# Designing a minibinder against a DegV family protein

The target is a DegV family protein from the Bacillus cereus group.

Target sequence: MGVKIITDSAADLPVELLQAYDIDLIPLRVYDEAETEYLDGVTLESVTLLQKMREGAVYRTSLPSLETFQEKFISYAKEGNPYIYLAFSSELSGTYQSSVLIKEEVKETYANLDLEIIDTKCASLGQGLVVLEAAKMAKDGASKEDILNRVAFLMNHMEHIFTV

Starting binder sequence: RRTLRYVVVVSVFSFDDLERGDETVRFTFGGRQYRALVRIEDDRVRARGPDGEELLAAASPASGRVLRVSFVVELYEDDR

All structures and outcomes described here are model predictions, and none comes from an experiment.

## S63G

The first design removes the side chain of binder Ser63, a strand residue that only grazes target Tyr59. The change is predicted to be tolerated, with no clear gain or loss, and the starting design remains the running best.

Gly63 lies just as lightly against Tyr59. The serine side chain probably contributes little to this interface.

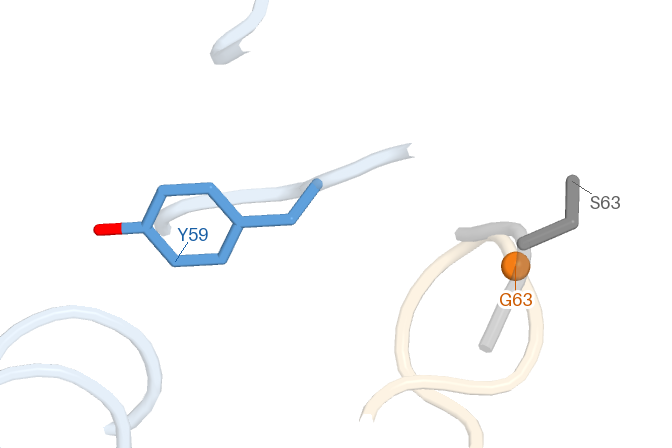
S63G is shown near target Tyr59, with the old side chain in gray, the new one in orange and target residues in blue. In every panel, a dashed line is a polar contact in that particular model; the discussion ignores those that don't recur across predictions.

## R68P

Binder Arg68, in the last strand, makes only glancing contact with target Ser124. Replacing it with proline is predicted to be severely damaging, so the starting design is kept.

Pro68 has no lasting contact with the target, and the binder shifts. In its first strand, Tyr6 loses its backbone hydrogen bond to target Glu159, while Val7 leaves Glu159 and Ile161 and bonds to the backbone of target His157. Proline lacks an amide hydrogen and restricts the backbone, so it probably distorts its own strand and disturbs the pairing with the target indirectly.

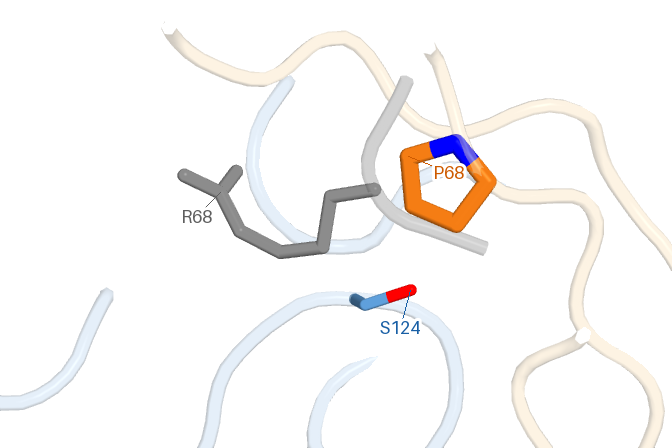
R68P is shown with target Ser124.

## V72A

Further along the last strand, binder Val72 packs against the target's helical Leu125 and Leu129. Trimming it to alanine is predicted to be tolerated, but offers no advantage and is not carried forward.

Ala72 scarcely reaches either leucine. The lost packing may be peripheral, or it may be offset by a hydrogen bond that appears between binder Ser70 and target Ser124.

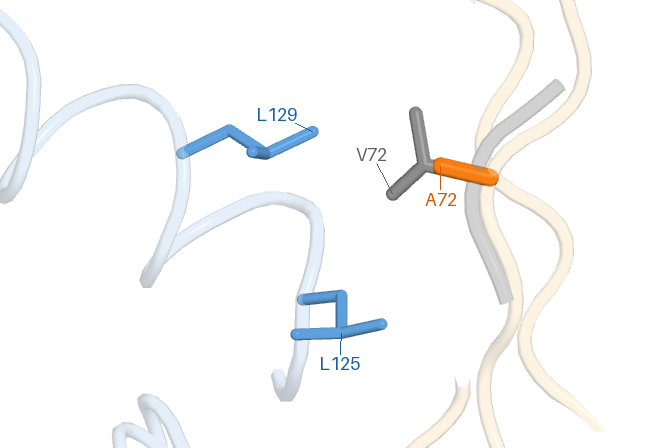
V72A is shown with target Leu125 and Leu129.

## R5Y+V10T

Both changes fall in the binder's first strand. Arg5 brushes target His157 and Glu159, while Val10 forms backbone hydrogen bonds with target Ile161 and Thr163 and packs against Phe162. The pair is predicted to be damaging, and the starting design stays in place.

Tyr5 only skims His157, and Thr10 keeps the contacts of the valine. Losing a positive charge near Glu159 could be costly, as could placing a hydroxyl against Phe162, but this design cannot separate the two.

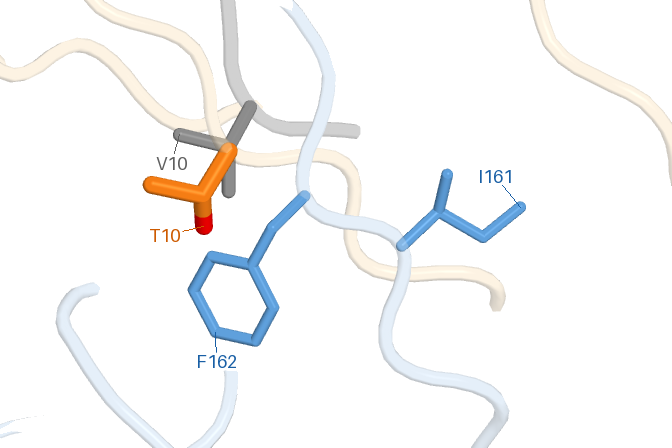
V10T is shown with target Ile161 and Phe162.

## A58W+S70Y

Binder Ala58 rests against target Asp12 and Leu125. On the neighboring strand, binder Ser70 also packs against Leu125 and hydrogen-bonds to its backbone. Making both residues aromatic is predicted to be severely damaging, and the design is set aside.

No reliable placement of the binder emerges, so there are no new contacts to interpret. Both original side chains are small and lie close to the target, which suggests that there is too little room for one or both of the rings.

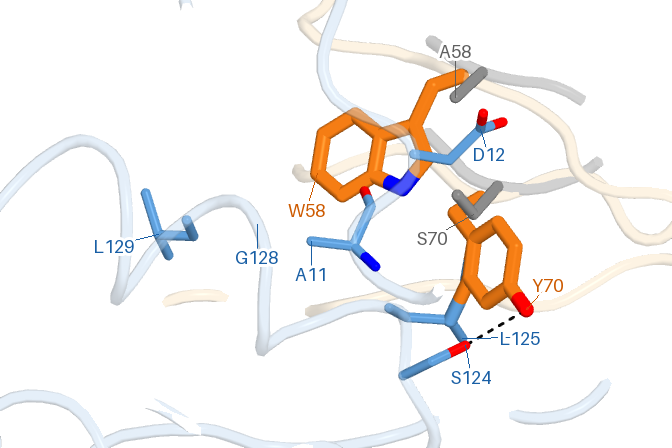
A58W+S70Y is shown with nearby target residues, including Asp12, Ser124, Leu125 and Leu129.

## A58S+V66R

This design adds a hydroxyl to binder Ala58, beside target Asp12 and Leu125, and puts arginine in place of binder Val66, which is only just in contact with target Met53. The combination is predicted to be advantageous and becomes the running best.

Ser58 keeps the packing of the alanine and adds a hydrogen bond to the backbone of Asp12. Arg66 remains at the fringe of Met53. Elsewhere, binder Tyr6 gains packing against target Leu154, Leu56 meets target Pro14, and Arg44 forms a salt bridge with target Glu16. Some contacts are lost, including the hydrogen bonds from binder Arg65 to the backbone of target Gly56 and Ala57.

Serine plausibly suits this site because it supplies a polar partner with little added bulk. The two changes arrive together, however, so the gain belongs to the pair.

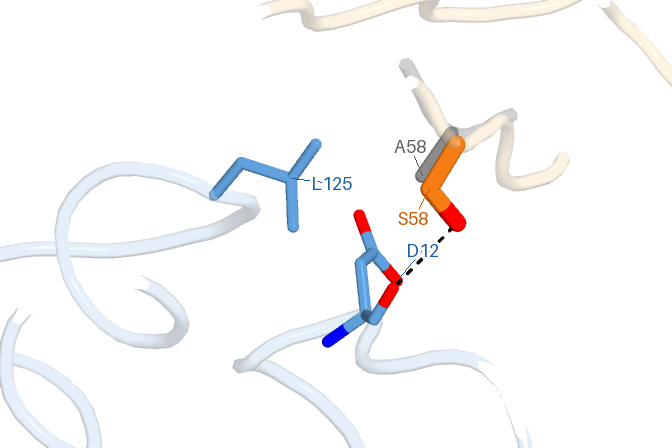
A58S is shown with target Asp12 and Leu125.

## T28R+S70T

Binder Thr28, in the second strand, lies at the edge of target Ile161. In the running best, binder Ser70 hydrogen-bonds to target Ser124 and the backbone of Leu125, and packs against Leu125. Changing both is predicted to be damaging, and neither change is retained.

Arg28 makes no more contact than the threonine. Thr70 keeps the bond to Ser124 and packs against both target residues, but loses the backbone bond to Leu125. Nearby, binder Ser58 trades its bond to the Asp12 backbone for other hydrogen bonds with Asp12 and Ser124. The extra methyl group may disturb a close fit, although an effect of Arg28 cannot be excluded.

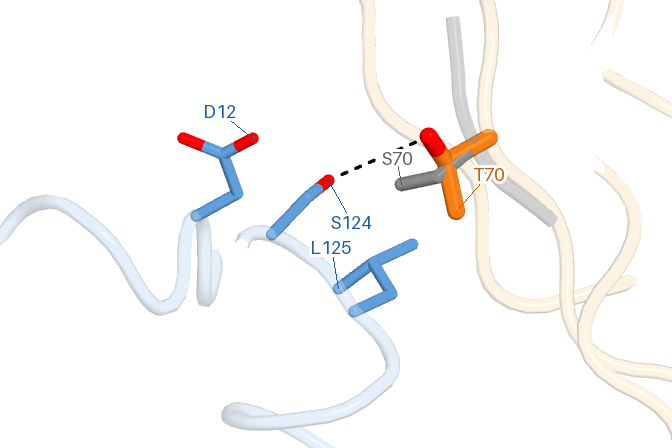
S70T is shown with target Asp12, Ser124 and Leu125.

## R5Y+F15L

Binder Arg5 now hydrogen-bonds to the backbone of target His157. Phe15, in the binder's helix, packs against target Met53 and Arg54. Replacing them with tyrosine and leucine is predicted to be damaging, leaving the running best unchanged.

Tyr5 packs against His157 without the hydrogen bond. Leu15 still reaches Met53 and Arg54, although binder Glu19 stops packing against Arg54. The missing bond could explain the result, and so could leucine covering those long side chains less fully than an aromatic ring.

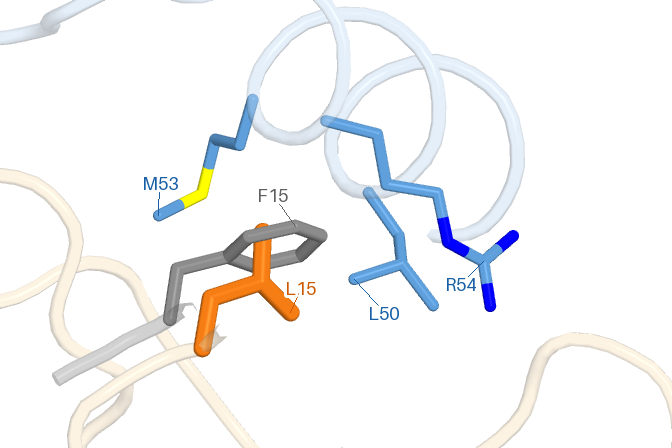
F15L is shown with target Leu50, Met53 and Arg54.

## Y6N

Binder Tyr6 pairs through its backbone with target Glu159, and its side chain lies against target Leu129 and Leu154. Asparagine here is predicted to be severely damaging and is not adopted.

Asn6 preserves the backbone bond and the contact with Leu129, but no longer reaches Leu154. A short polar amide is probably a poor replacement for a ring that covers this hydrophobic patch. Keeping the strand pairing does not appear to be enough.

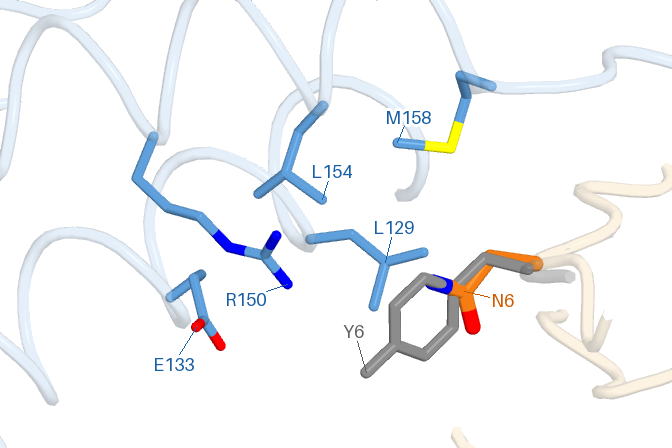
Y6N is shown with target Leu129, Glu133, Arg150, Leu154 and Met158.

## Y6R+F15Q

This design replaces binder Tyr6, which contacts target Leu129 and Leu154, together with binder Phe15, which contacts target Met53 and Arg54. The prediction is that the changes are damaging, so both aromatic residues stay.

Arg6 keeps the Glu159 backbone bond and the Leu129 contact. Like asparagine, it loses Leu154, and it also brings a positive charge close to target Arg150. Gln15 retains Met53 and hydrogen-bonds to the backbone of target Leu50, but gives up packing against Arg54. Lost packing and charge repulsion are both plausible costs, though their shares are unknown.

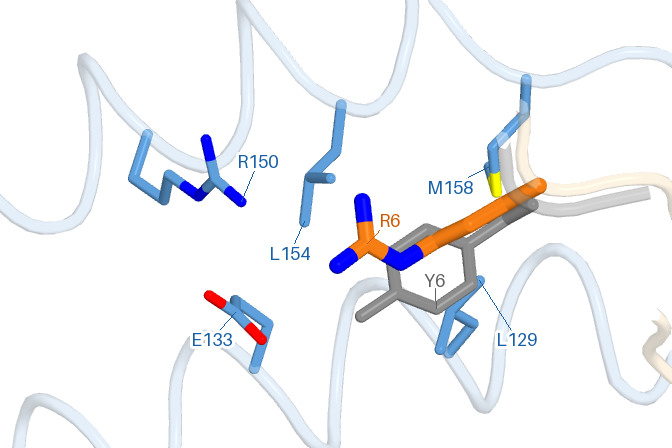
Y6R is shown with target Leu129, Glu133, Arg150, Leu154 and Met158.

## S60R

Binder Ser60 is a strand residue that just reaches target Asp12. Arginine in its place is predicted to be damaging, and the running best holds.

Arg60 forms salt bridges with target Asp12 and Asp40 and a hydrogen bond to the backbone of target Ser9. Meanwhile, binder Ser70 loses its bond to the Leu125 backbone, and binder Arg65 no longer packs against target Gly56. The new contacts alone would suggest a gain. Perhaps they fail to repay the cost of removing water from charged groups and accommodating a long side chain.

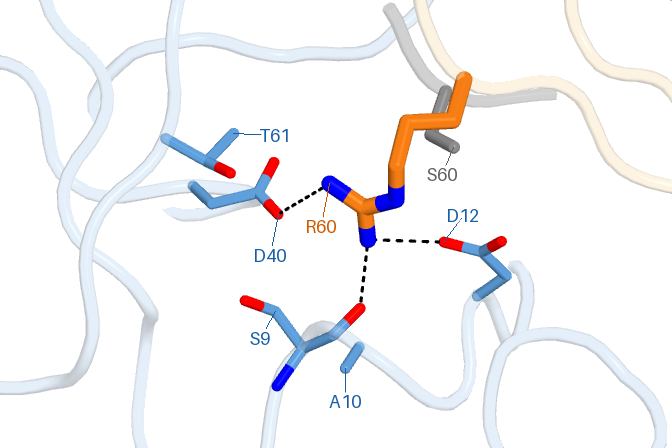
S60R is shown with target Ser9, Ala10, Asp12, Asp40 and Thr61.

## V10T

Binder Val10, which bonds to the backbone of target Ile161 and Thr163 and packs against Phe162, is now changed on its own. Threonine is predicted to be damaging, so valine is retained.

Thr10 makes the same contacts, while along the strand binder Arg5 loses its bond to target His157 and Val7 loses its packing against target Glu159. Threonine resembles valine in shape but has a hydroxyl in place of a methyl group. The surface next to Phe162 therefore seems to prefer a nonpolar partner, which may also account for part of the R5Y+V10T result.

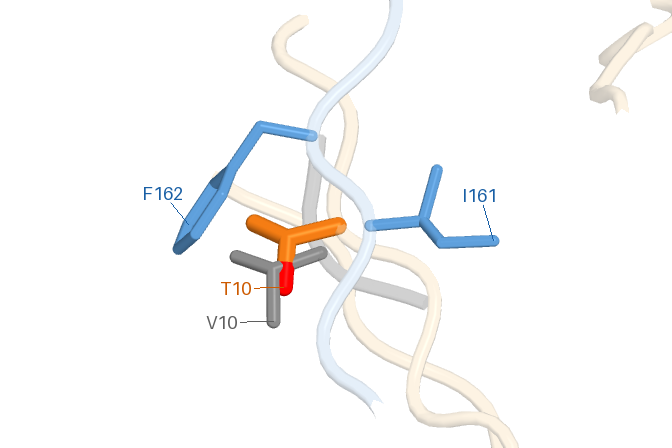
V10T is shown with target Ile161 and Phe162.

## R5K+S58A

Binder Arg5 and Ser58 each hydrogen-bond to the target backbone, at His157 and Asp12 respectively. This design puts lysine at the first position and restores alanine at the second. Together they are predicted to be damaging, and the running best is unchanged.

Lys5 keeps the charge but only brushes His157 and Glu159. Ala58 still packs against Asp12 and Leu125. Both hydrogen bonds disappear, as does the one from binder Ser70 to Leu125. This fits a useful role for the Ser58 hydroxyl, but the accompanying lysine prevents a clean test.

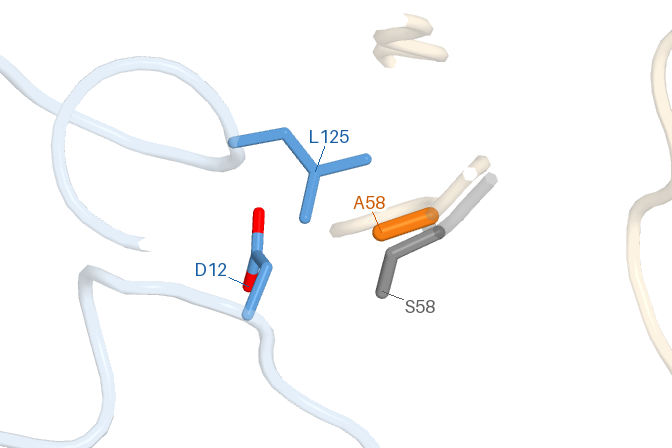
S58A is shown with target Asp12 and Leu125.

## E77R

Binder Glu77, near the end of the last strand, has no persistent contact with the target. Reversing its charge is predicted to be advantageous, and this design becomes the running best.

Arg77 forms a salt bridge with target Glu159, in the strand that the binder already pairs with. The gain likely comes from replacing a negative charge with a complementary one at the rim of the interface, where there may be more room than at position 60. It comes despite the loss of hydrogen bonds from binder Arg5 to target His157 and from binder Ser70 to target Ser124.

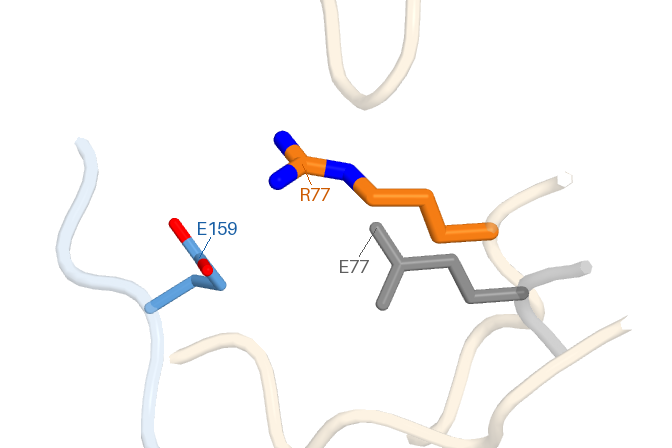
E77R is shown with target Glu159.

## R5Y

In the running best, binder Arg5 has only a light contact with target His157. Tyrosine, introduced alone this time, is predicted to be severely damaging, and arginine stays.

Tyr5 packs against His157, and binder Tyr6 gains a backbone bond to that residue. Farther away, binder Asp43 loses a hydrogen bond to target Gln51, Leu56 loses contact with target Pro14, and Ser70 stops packing against target Leu125. The local contacts do not explain so large a penalty. Arginine may help position the binder, and charge alone may not suffice, since the design containing lysine also fares worse.

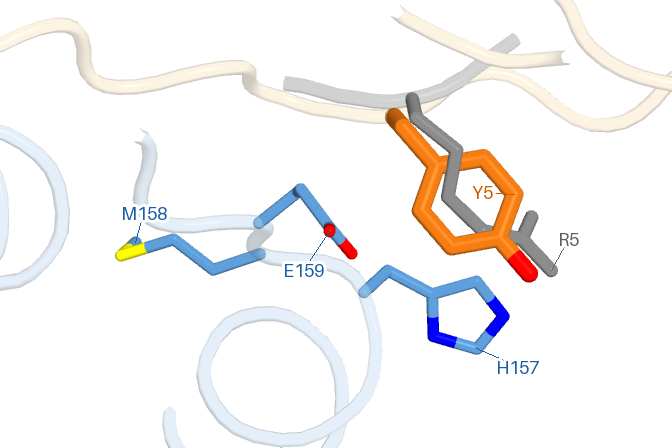
R5Y is shown with target His157, Met158 and Glu159.

## The final design

The best design overall carries A58S+V66R+E77R. It is predicted to be a large improvement on the starting binder, and its interface is modelled with confidence.

Final binder sequence: RRTLRYVVVVSVFSFDDLERGDETVRFTFGGRQYRALVRIEDDRVRARGPDGEELLASASPASGRRLRVSFVVELYRDDR

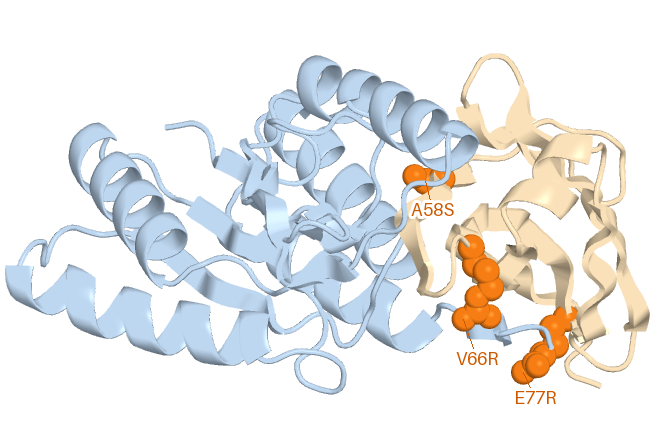
The final complex is shown with the target in pale blue, the binder in pale orange and the side chains that differ from the start as orange spheres.

## What this target wants from a binder

The predictions favor a binder strand that pairs with the target from Glu159 to Thr163, using the backbone of binder Tyr6, Val8 and Val10. Side chains matter along this strand too. Position 6 does best with an aromatic ring against target Leu129 and Leu154, and position 10 with a nonpolar residue against Phe162. Arginine is favored at position 5, for less certain reasons, and at position 77, where it reaches target Glu159.

Around target Asp12 and Leu125, the predictions favor small residues able to hydrogen-bond to the backbone, as binder Ser58 and Ser70 do. Target Leu50, Met53 and Arg54 form another patch, covered by binder Phe15 and Leu67, with salt bridges to Arg54 from Glu19 and Asp43. The support for Phe15, Ser58, Ser70 and Arg66 comes only from paired changes, while positions 63 and 72 each tolerate a smaller residue.

The predictions argue against proline at strand position 68, aromatic bulk at 58 and 70 together, polar replacements at 6 and 10, tyrosine at 5 and arginine at 60. They favor added polar contacts where these leave the surrounding fit largely intact.